Researcher: Which surface does this minibinder cover on its target, a HalOD1 output domain-containing protein from Halobacteria?

Target: MTAAHCPPSDRKMVIELCEALDEHNVDLDSTPLHQYVDPEALERVVNSVDDDFEITFRVEAISVTVTPKGVQTQRRE

Starting binder: DLDWIDDLSYNELKMAFKYIRYLYRIKGGDSERYEEYVSRFLRVLKERGYEELYKEFKEFLEEIKKASQ

In silico complex, binder last:
């Protein structure tokens, strides 16, 4: 069984997610990201949709929006 | 295929490292696959002269190799 737990070959979305979270001081060393979202499933959606889309979820106080253009984050109080 | 790594910026390489390390620590998996990824990153980092990040990836590679003995 190959690759189920390896970084996906279309890598940019997960990296952008991690960058956006890091900008808000959400560190993967202390944050169980998989409790909020399955990044590999998110990557599969991003790679399979040929049209506009918007996926929103929260990681702690951070609202995350994923579109074909990238990842956007906003701190919510 | 790992050619996408060649196009990453410094900050993207750093975030990819943090994610790969996070995955390894919570899910484990095939050490040889992780070694392949980390080795490709090390090559890119060395070519670009990112010495501090190179050391971090190198330390992680040694962690993986030790665990696979």
């Amino acid at each position: 069984m190959t690759a189920a737990h390896c970084p996906p070959s279309d890598r940019k979305m997960v990296i952008e997610l991690c960058e956006a979270l890091d900008e808000h001081n959400v560190d993967l060393d202390s944050t169980p990201l998989h409790q909020y979202v399955d990044p590999e499933a998110l990557e599969r959606v991003v790679n399979s949709v040929d049209d506009d889309f918007e996926i929103t979820f929260r990681v702690e106080a951070i609202s995350v929006t994923v579109t074909p253009k990238g990842v956007q984050t906003q701190r919510r109080e | 295929d790992l050619d996408w790594i060649d196009d990453l910026s410094y900050n993207e390489l750093k975030m990819a490292f943090k994610y790969i390390r996070y995955l390894y620590r919570i899910k484990g998996g095939d050490s040889e696959r992780y070694e392949e990824y980390v080795s490709r990153f090390l090559r890119v980092l060395k070519e670009r002269g990112y010495e501090e990040l190179y050391k971090e990836f190198k330390e992680f590679l040694e962690e993986i190799k030790k665990a696979s003995q």

Modeller: It covers the target's loop around Arg11, the helix bearing Ile15, Cys18 and Glu19, and the stretch from Leu28 to Pro39, mostly with its own second helix. All structures and binding effects here are computed, not measured.

Researcher: In round one, is the binder with p.Ile26Ala and p.Tyr37Trp stronger or weaker than the start?

Modeller: Far weaker, by prediction. Binder Ile26 originally rests against target His34, and binder Tyr37 hydrogen-bonds to the backbone of target Pro7. The variant cannot be placed reliably, so neither substitution can be singled out.

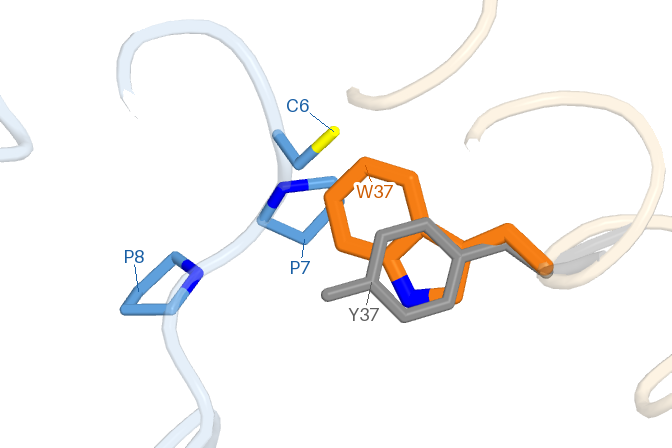
Here p.Tyr37Trp is overlaid on the earlier pose, old side chain gray and new orange, with target Cys6, Pro7 and Pro8 blue. These views use one predicted model apiece and draw its polar contacts as dashes; the discussion ignores those that don't recur across predictions.

Researcher: What do p.Asn11His, p.Met15Leu and p.Tyr19Ser do to affinity?

Modeller: They sharply reduce predicted affinity, leaving no dependable pose. Binder Met15 and Tyr19 normally share target Cys18, with the tyrosine also covering target Val14, Leu28 and Pro39. Serine is probably too small for that hydrophobic patch.

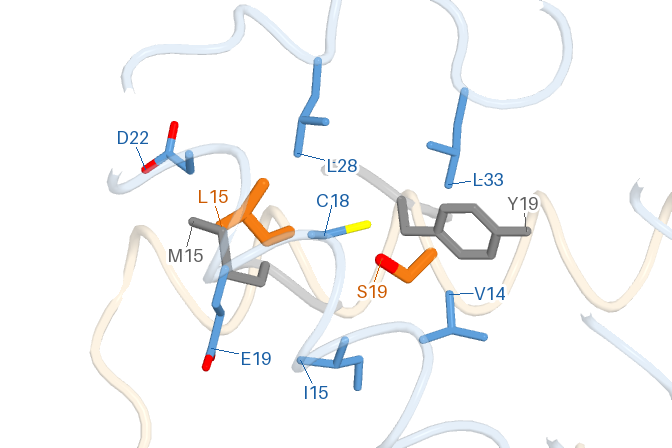
Substitutions p.Tyr19Ser and p.Met15Leu appear with target Val14, Cys18, Glu19 and Leu28.

Researcher: Does the p.Trp4Tyr variant bind less well than the running best?

Modeller: No, about as well in the prediction. The first-helix tryptophan lies against target Ser9 and Arg11; tyrosine meets target Ser9 and Asp10 and hydrogen-bonds to the former's backbone. The trade looks even, and the start stays.

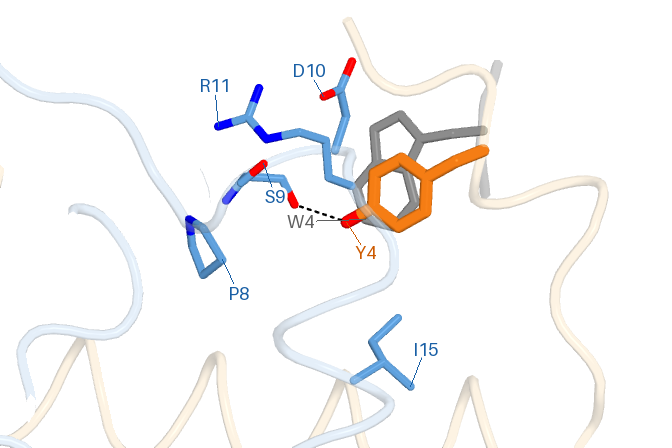
Substitution p.Trp4Tyr appears with target Ser9, Asp10 and Arg11.

Researcher: Do p.Met15Glu, p.Ile26Leu and p.Lys27Met make a stronger binder or a weaker one?

Modeller: A much weaker one is predicted, with no trustworthy placement. Binder Met15 lies against target Glu19 and Asp22, which would plausibly repel glutamate. The other substitutions both alter neighbours of target His34 and may contribute.

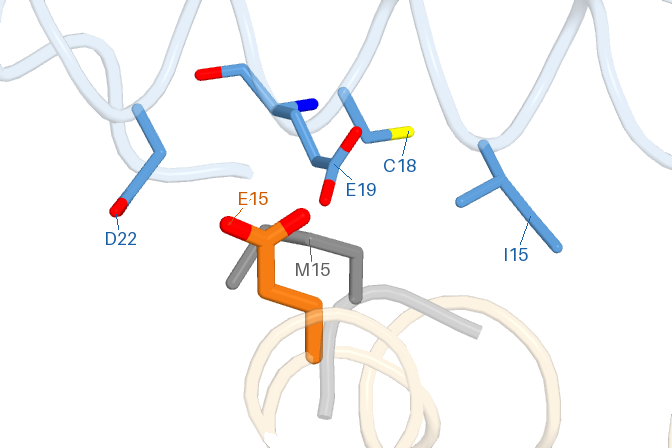
Overlaid on the earlier pose, p.Met15Glu appears with target Cys18, Glu19 and Asp22.

Researcher: How do p.Asp3Ala and p.Tyr37Trp affect affinity?

Modeller: Computed affinity falls, and the pose is uncertain. Binder Asp3 has no stable contact, so losing the tyrosine's bond to target Pro7 may matter here, though that is not isolated.

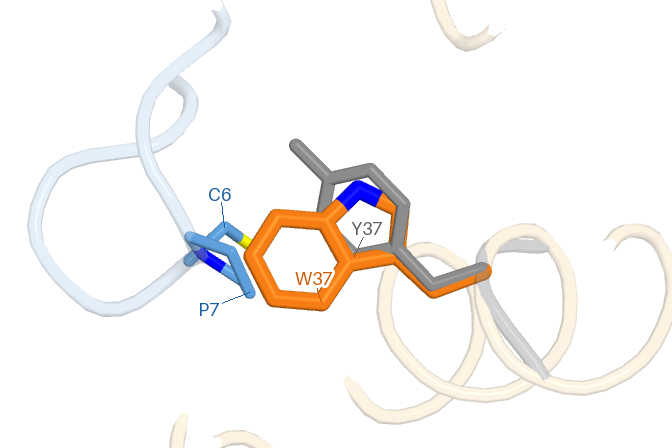
Overlaid on the earlier pose, p.Tyr37Trp appears with target Cys6 and Pro7.

Researcher: Is binding poorer with p.Glu12Trp, p.Tyr22Gln and p.Leu23Thr?

Modeller: Yes, far poorer as modelled, without a reliable pose. Binder Tyr22 nestles against target Leu28, Leu33 and His34, hydrogen-bonding to the latter two, and glutamine may not fill that space. The accompanying substitutions alter residues beside target Ile15 and His34.

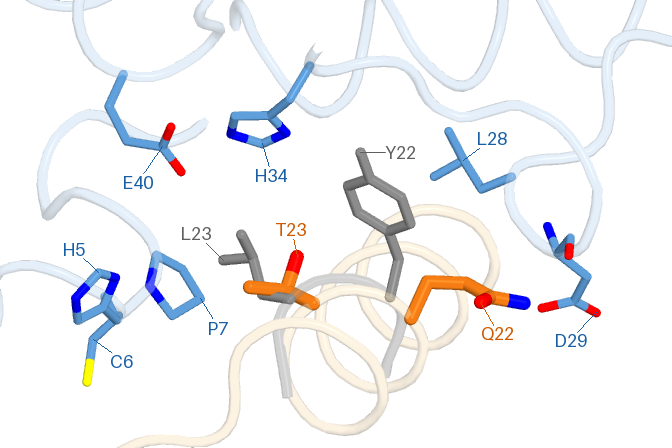
Overlaid on the earlier pose, p.Tyr22Gln and p.Leu23Thr appear with target Leu28 and His34.

Researcher: Which describes p.Trp4Tyr with p.Tyr34Glu, stronger or weaker?

Modeller: Stronger, by prediction, and this becomes the running best. Binder Glu34, on the third helix, forms a salt bridge with target Arg11 where tyrosine had no steady partner. Binder Tyr4 hydrogen-bonds to that arginine's backbone. Since p.Trp4Tyr alone is neutral, the gain probably comes from the glutamate or the pairing.

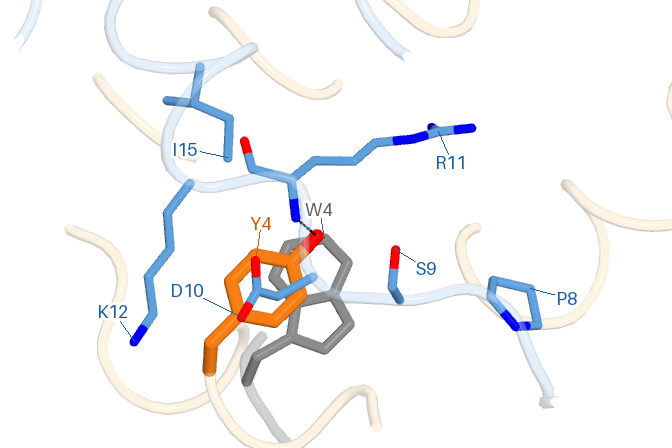
Substitution p.Trp4Tyr appears with target Asp10, Arg11 and Lys12.

Researcher: What happens to affinity on adding p.Glu12Gln, p.Lys27Tyr and p.Tyr37Trp?

Modeller: Predicted affinity rises, and all three carry forward. Binder Gln12 still touches target Ile15 but removes a negative charge near target Glu19, plausibly easing repulsion. Binder position 27 exchanges target His34 for a hydrogen bond to target Glu40. Binder Trp37 loses the tyrosine's hydrogen bonds but stays against target Arg11, so tryptophan is acceptable in this company.

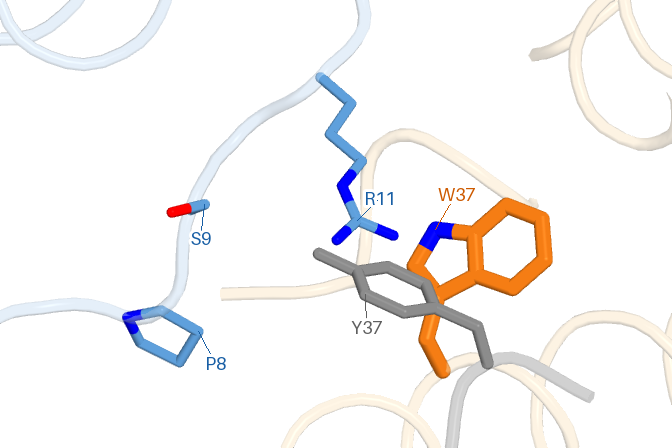
Substitution p.Tyr37Trp appears with target Pro8, Ser9 and Arg11.

Researcher: Do p.Tyr22Ile, p.Ile26Ala and p.Lys55Arg weaken binding against that running best?

Modeller: Yes, modelled binding weakens. Binder Ile22 touches target Leu33 but lacks the tyrosine's hydrogen bonds, the likeliest cause. Binder Ala26 still reaches target His34, and binder position 55 has no lasting contact either way.

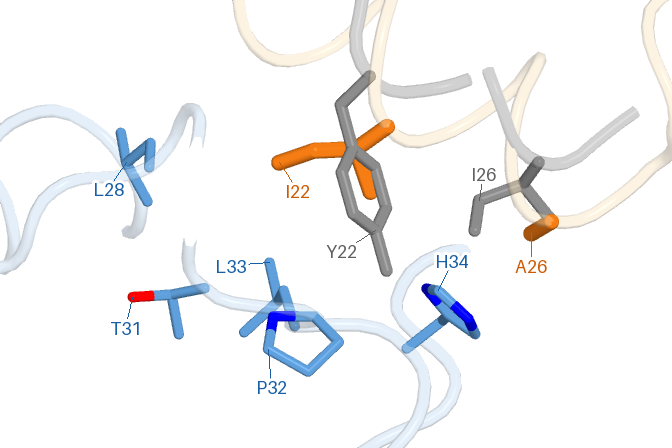
Substitutions p.Tyr22Ile and p.Ile26Ala appear with target Leu28, Leu33 and His34.

Researcher: Is the p.Ile5Leu variant stronger or weaker?

Modeller: Stronger in the prediction, so it becomes the running best. Neither side chain at this first-helix position steadily touches the target, and the contacts do not explain the gain.

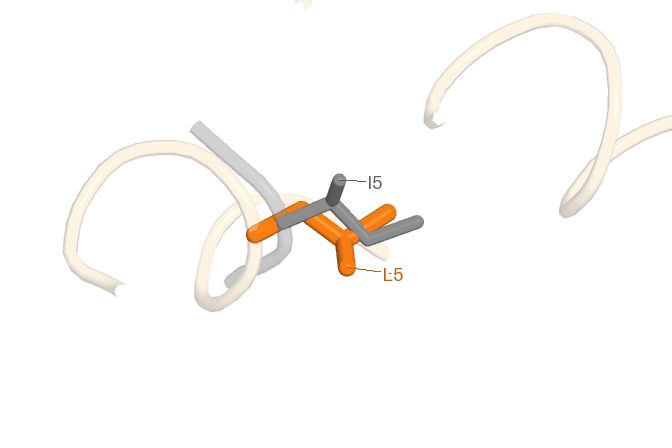
Substitution p.Ile5Leu has no target residue near enough to draw.

Researcher: What do p.Asn11Trp, p.Ile20Val and p.Leu23Phe do to affinity?

Modeller: Expected affinity drops steeply, with no credible pose. Binder Asn11 had hydrogen-bonded to target Glu19, while the other two only grazed target Arg11. Losing that bond or crowding the interface with rings could be responsible.

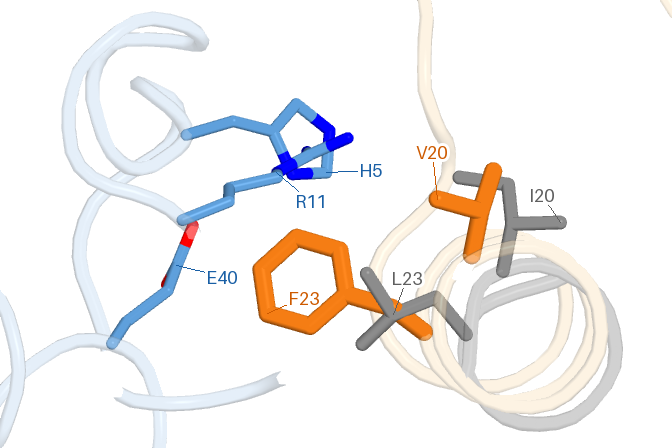
Substitutions p.Leu23Phe and p.Ile20Val appear with target His5, Arg11 and Glu40.

Researcher: Does the variant with p.Tyr4Arg and p.Arg33Gln bind less well?

Modeller: Yes, far less well by prediction. Binder Arg4 only brushes the loop that tyrosine held, perhaps deterred by the positive target Arg11 and Lys12. Binder Gln33 also gives up a salt bridge to target Glu40.

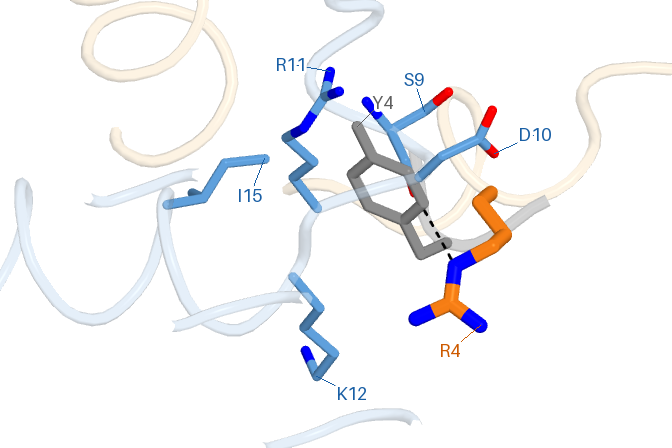
Substitution p.Tyr4Arg appears with target Asp10, Arg11 and Lys12.

Researcher: Does p.Arg21Tyr give a stronger binder or a weaker one?

Modeller: A far weaker one as computed, lacking a settled pose. This lone substitution removes a salt bridge to target Asp29, suggesting that the aspartate needs a positive partner.

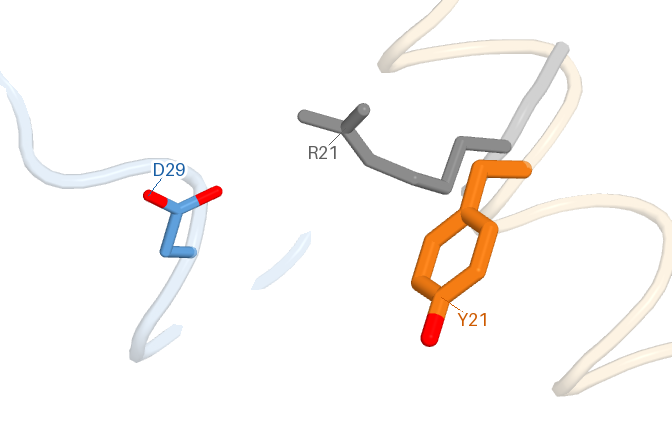
Substitution p.Arg21Tyr appears with target Asp29.

Researcher: How does affinity respond to p.Asp7Ala, p.Gln12Val and p.Glu34Pro?

Modeller: Predicted affinity falls sharply, and the binder shifts. Valine cannot keep the glutamine's current hydrogen bond to target Glu19. Proline forfeits the salt bridge to target Arg11 and may distort the third helix. Binder position 7 remains without a steady partner.

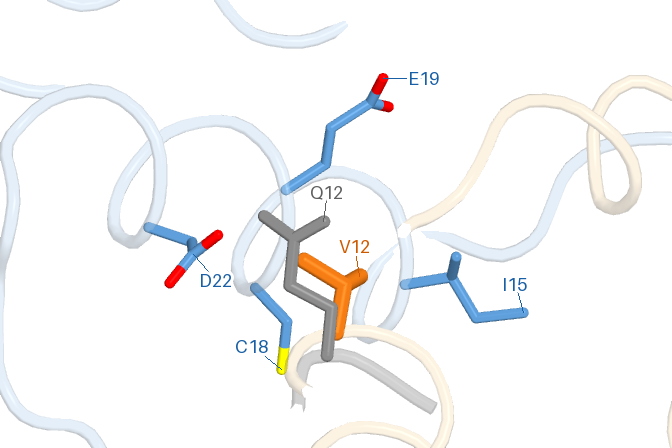
With the old binder overlaid on the new pose, p.Gln12Val appears with target Glu19 and Asp22.

Researcher: Is binding weaker with p.Tyr4Glu, p.Leu8Phe and p.Lys18Asn?

Modeller: Yes, much weaker as modelled. The pose moves, and none of the new residues holds the target. Binder Tyr4's loop contacts disappear, as do binder Lys18's salt bridges to target Asp22 and Asp27; either loss could matter.

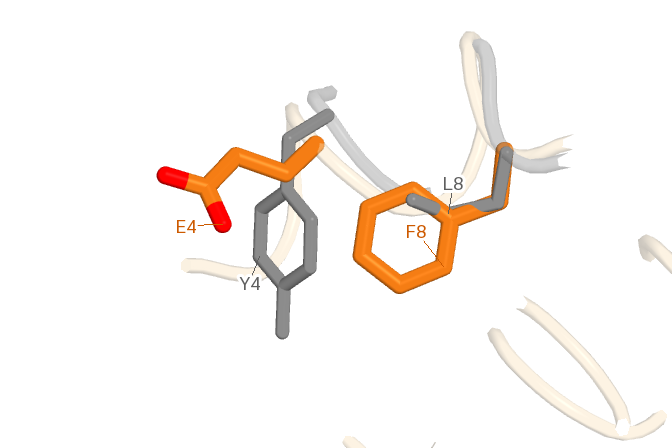
Substitutions p.Tyr4Glu and p.Leu8Phe appear with the old binder overlaid on the new pose and no target residue in drawing range.

Researcher: Stronger or weaker with p.Tyr22Thr and p.Glu32Leu?

Modeller: Far weaker, by prediction. Binder Thr22 touches target Pro32 instead of hydrogen-bonding to target Leu33 and His34. Binder Glu32 only skimmed target Ala3, so the missing tyrosine is again the likelier cause.

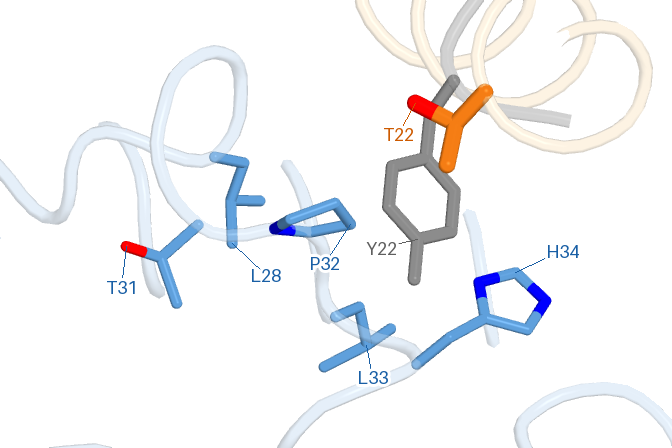
Substitution p.Tyr22Thr appears with target Pro32, Leu33 and His34.

Researcher: What do p.Ala16Val, p.Ile26Ala and p.Glu32Leu do to affinity?

Modeller: They greatly reduce computed affinity. Binder position 16 still meets target Ile15, but the binder shifts and its Tyr4 loses the bond to target Arg11. Valine's extra bulk may push it aside, although the two peripheral substitutions could contribute.

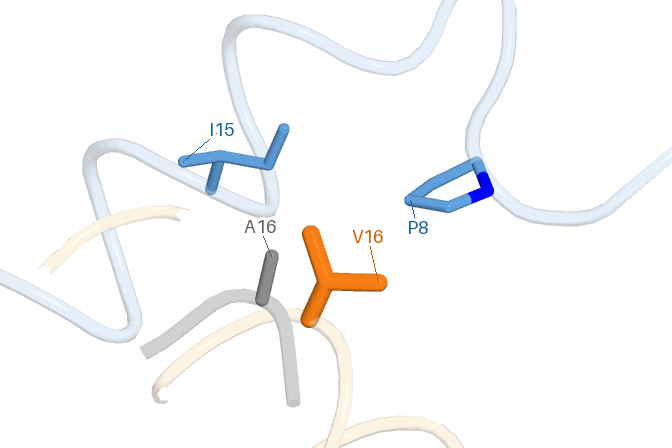
Substitution p.Ala16Val appears with target Pro8 and Ile15.

Researcher: Which design is best overall?

Modeller: The one carrying p.Trp4Tyr, p.Ile5Leu, p.Glu12Gln, p.Lys27Tyr, p.Tyr34Glu and p.Tyr37Trp. It is predicted to bind far better than the start, with a confidently modelled interface.

Final binder: DLDYLDDLSYNQLKMAFKYIRYLYRIYGGDSEREEEWVSRFLRVLKERGYEELYKEFKEFLEEIKKASQ

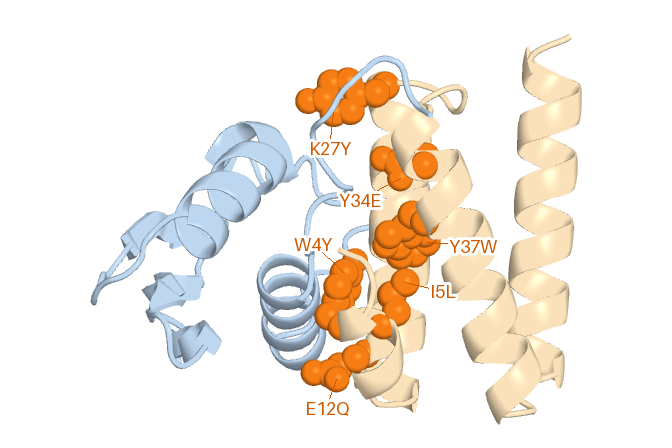
The whole final complex shows the target pale blue, the binder pale orange and the substituted side chains as orange spheres.

Researcher: What does this target want from a binder?

Modeller: The predictions favor an uncharged centre on the binder's second helix: Met15 and Tyr19 over target Cys18, a small Ala16 against target Ile15, and Tyr22 hydrogen-bonding to target Leu33 and His34.

Around it, they favor positive binder residues Lys18, Arg21 and Arg33 facing target carboxylates, and the binder's neutral amides Asn11 and Gln12 beside target Glu19. Target Arg11 suits a different setting, with the binder's acidic Glu34 and aromatic Tyr4 and Trp37.

They disfavor shrinking binder Tyr19 or Tyr22, enlarging its Ala16, putting charge at its position 4 or acid at 15, and removing its salt bridges. Of those warnings, only the one covering binder Arg21 rests on a lone substitution; the rest are inferred from combinations.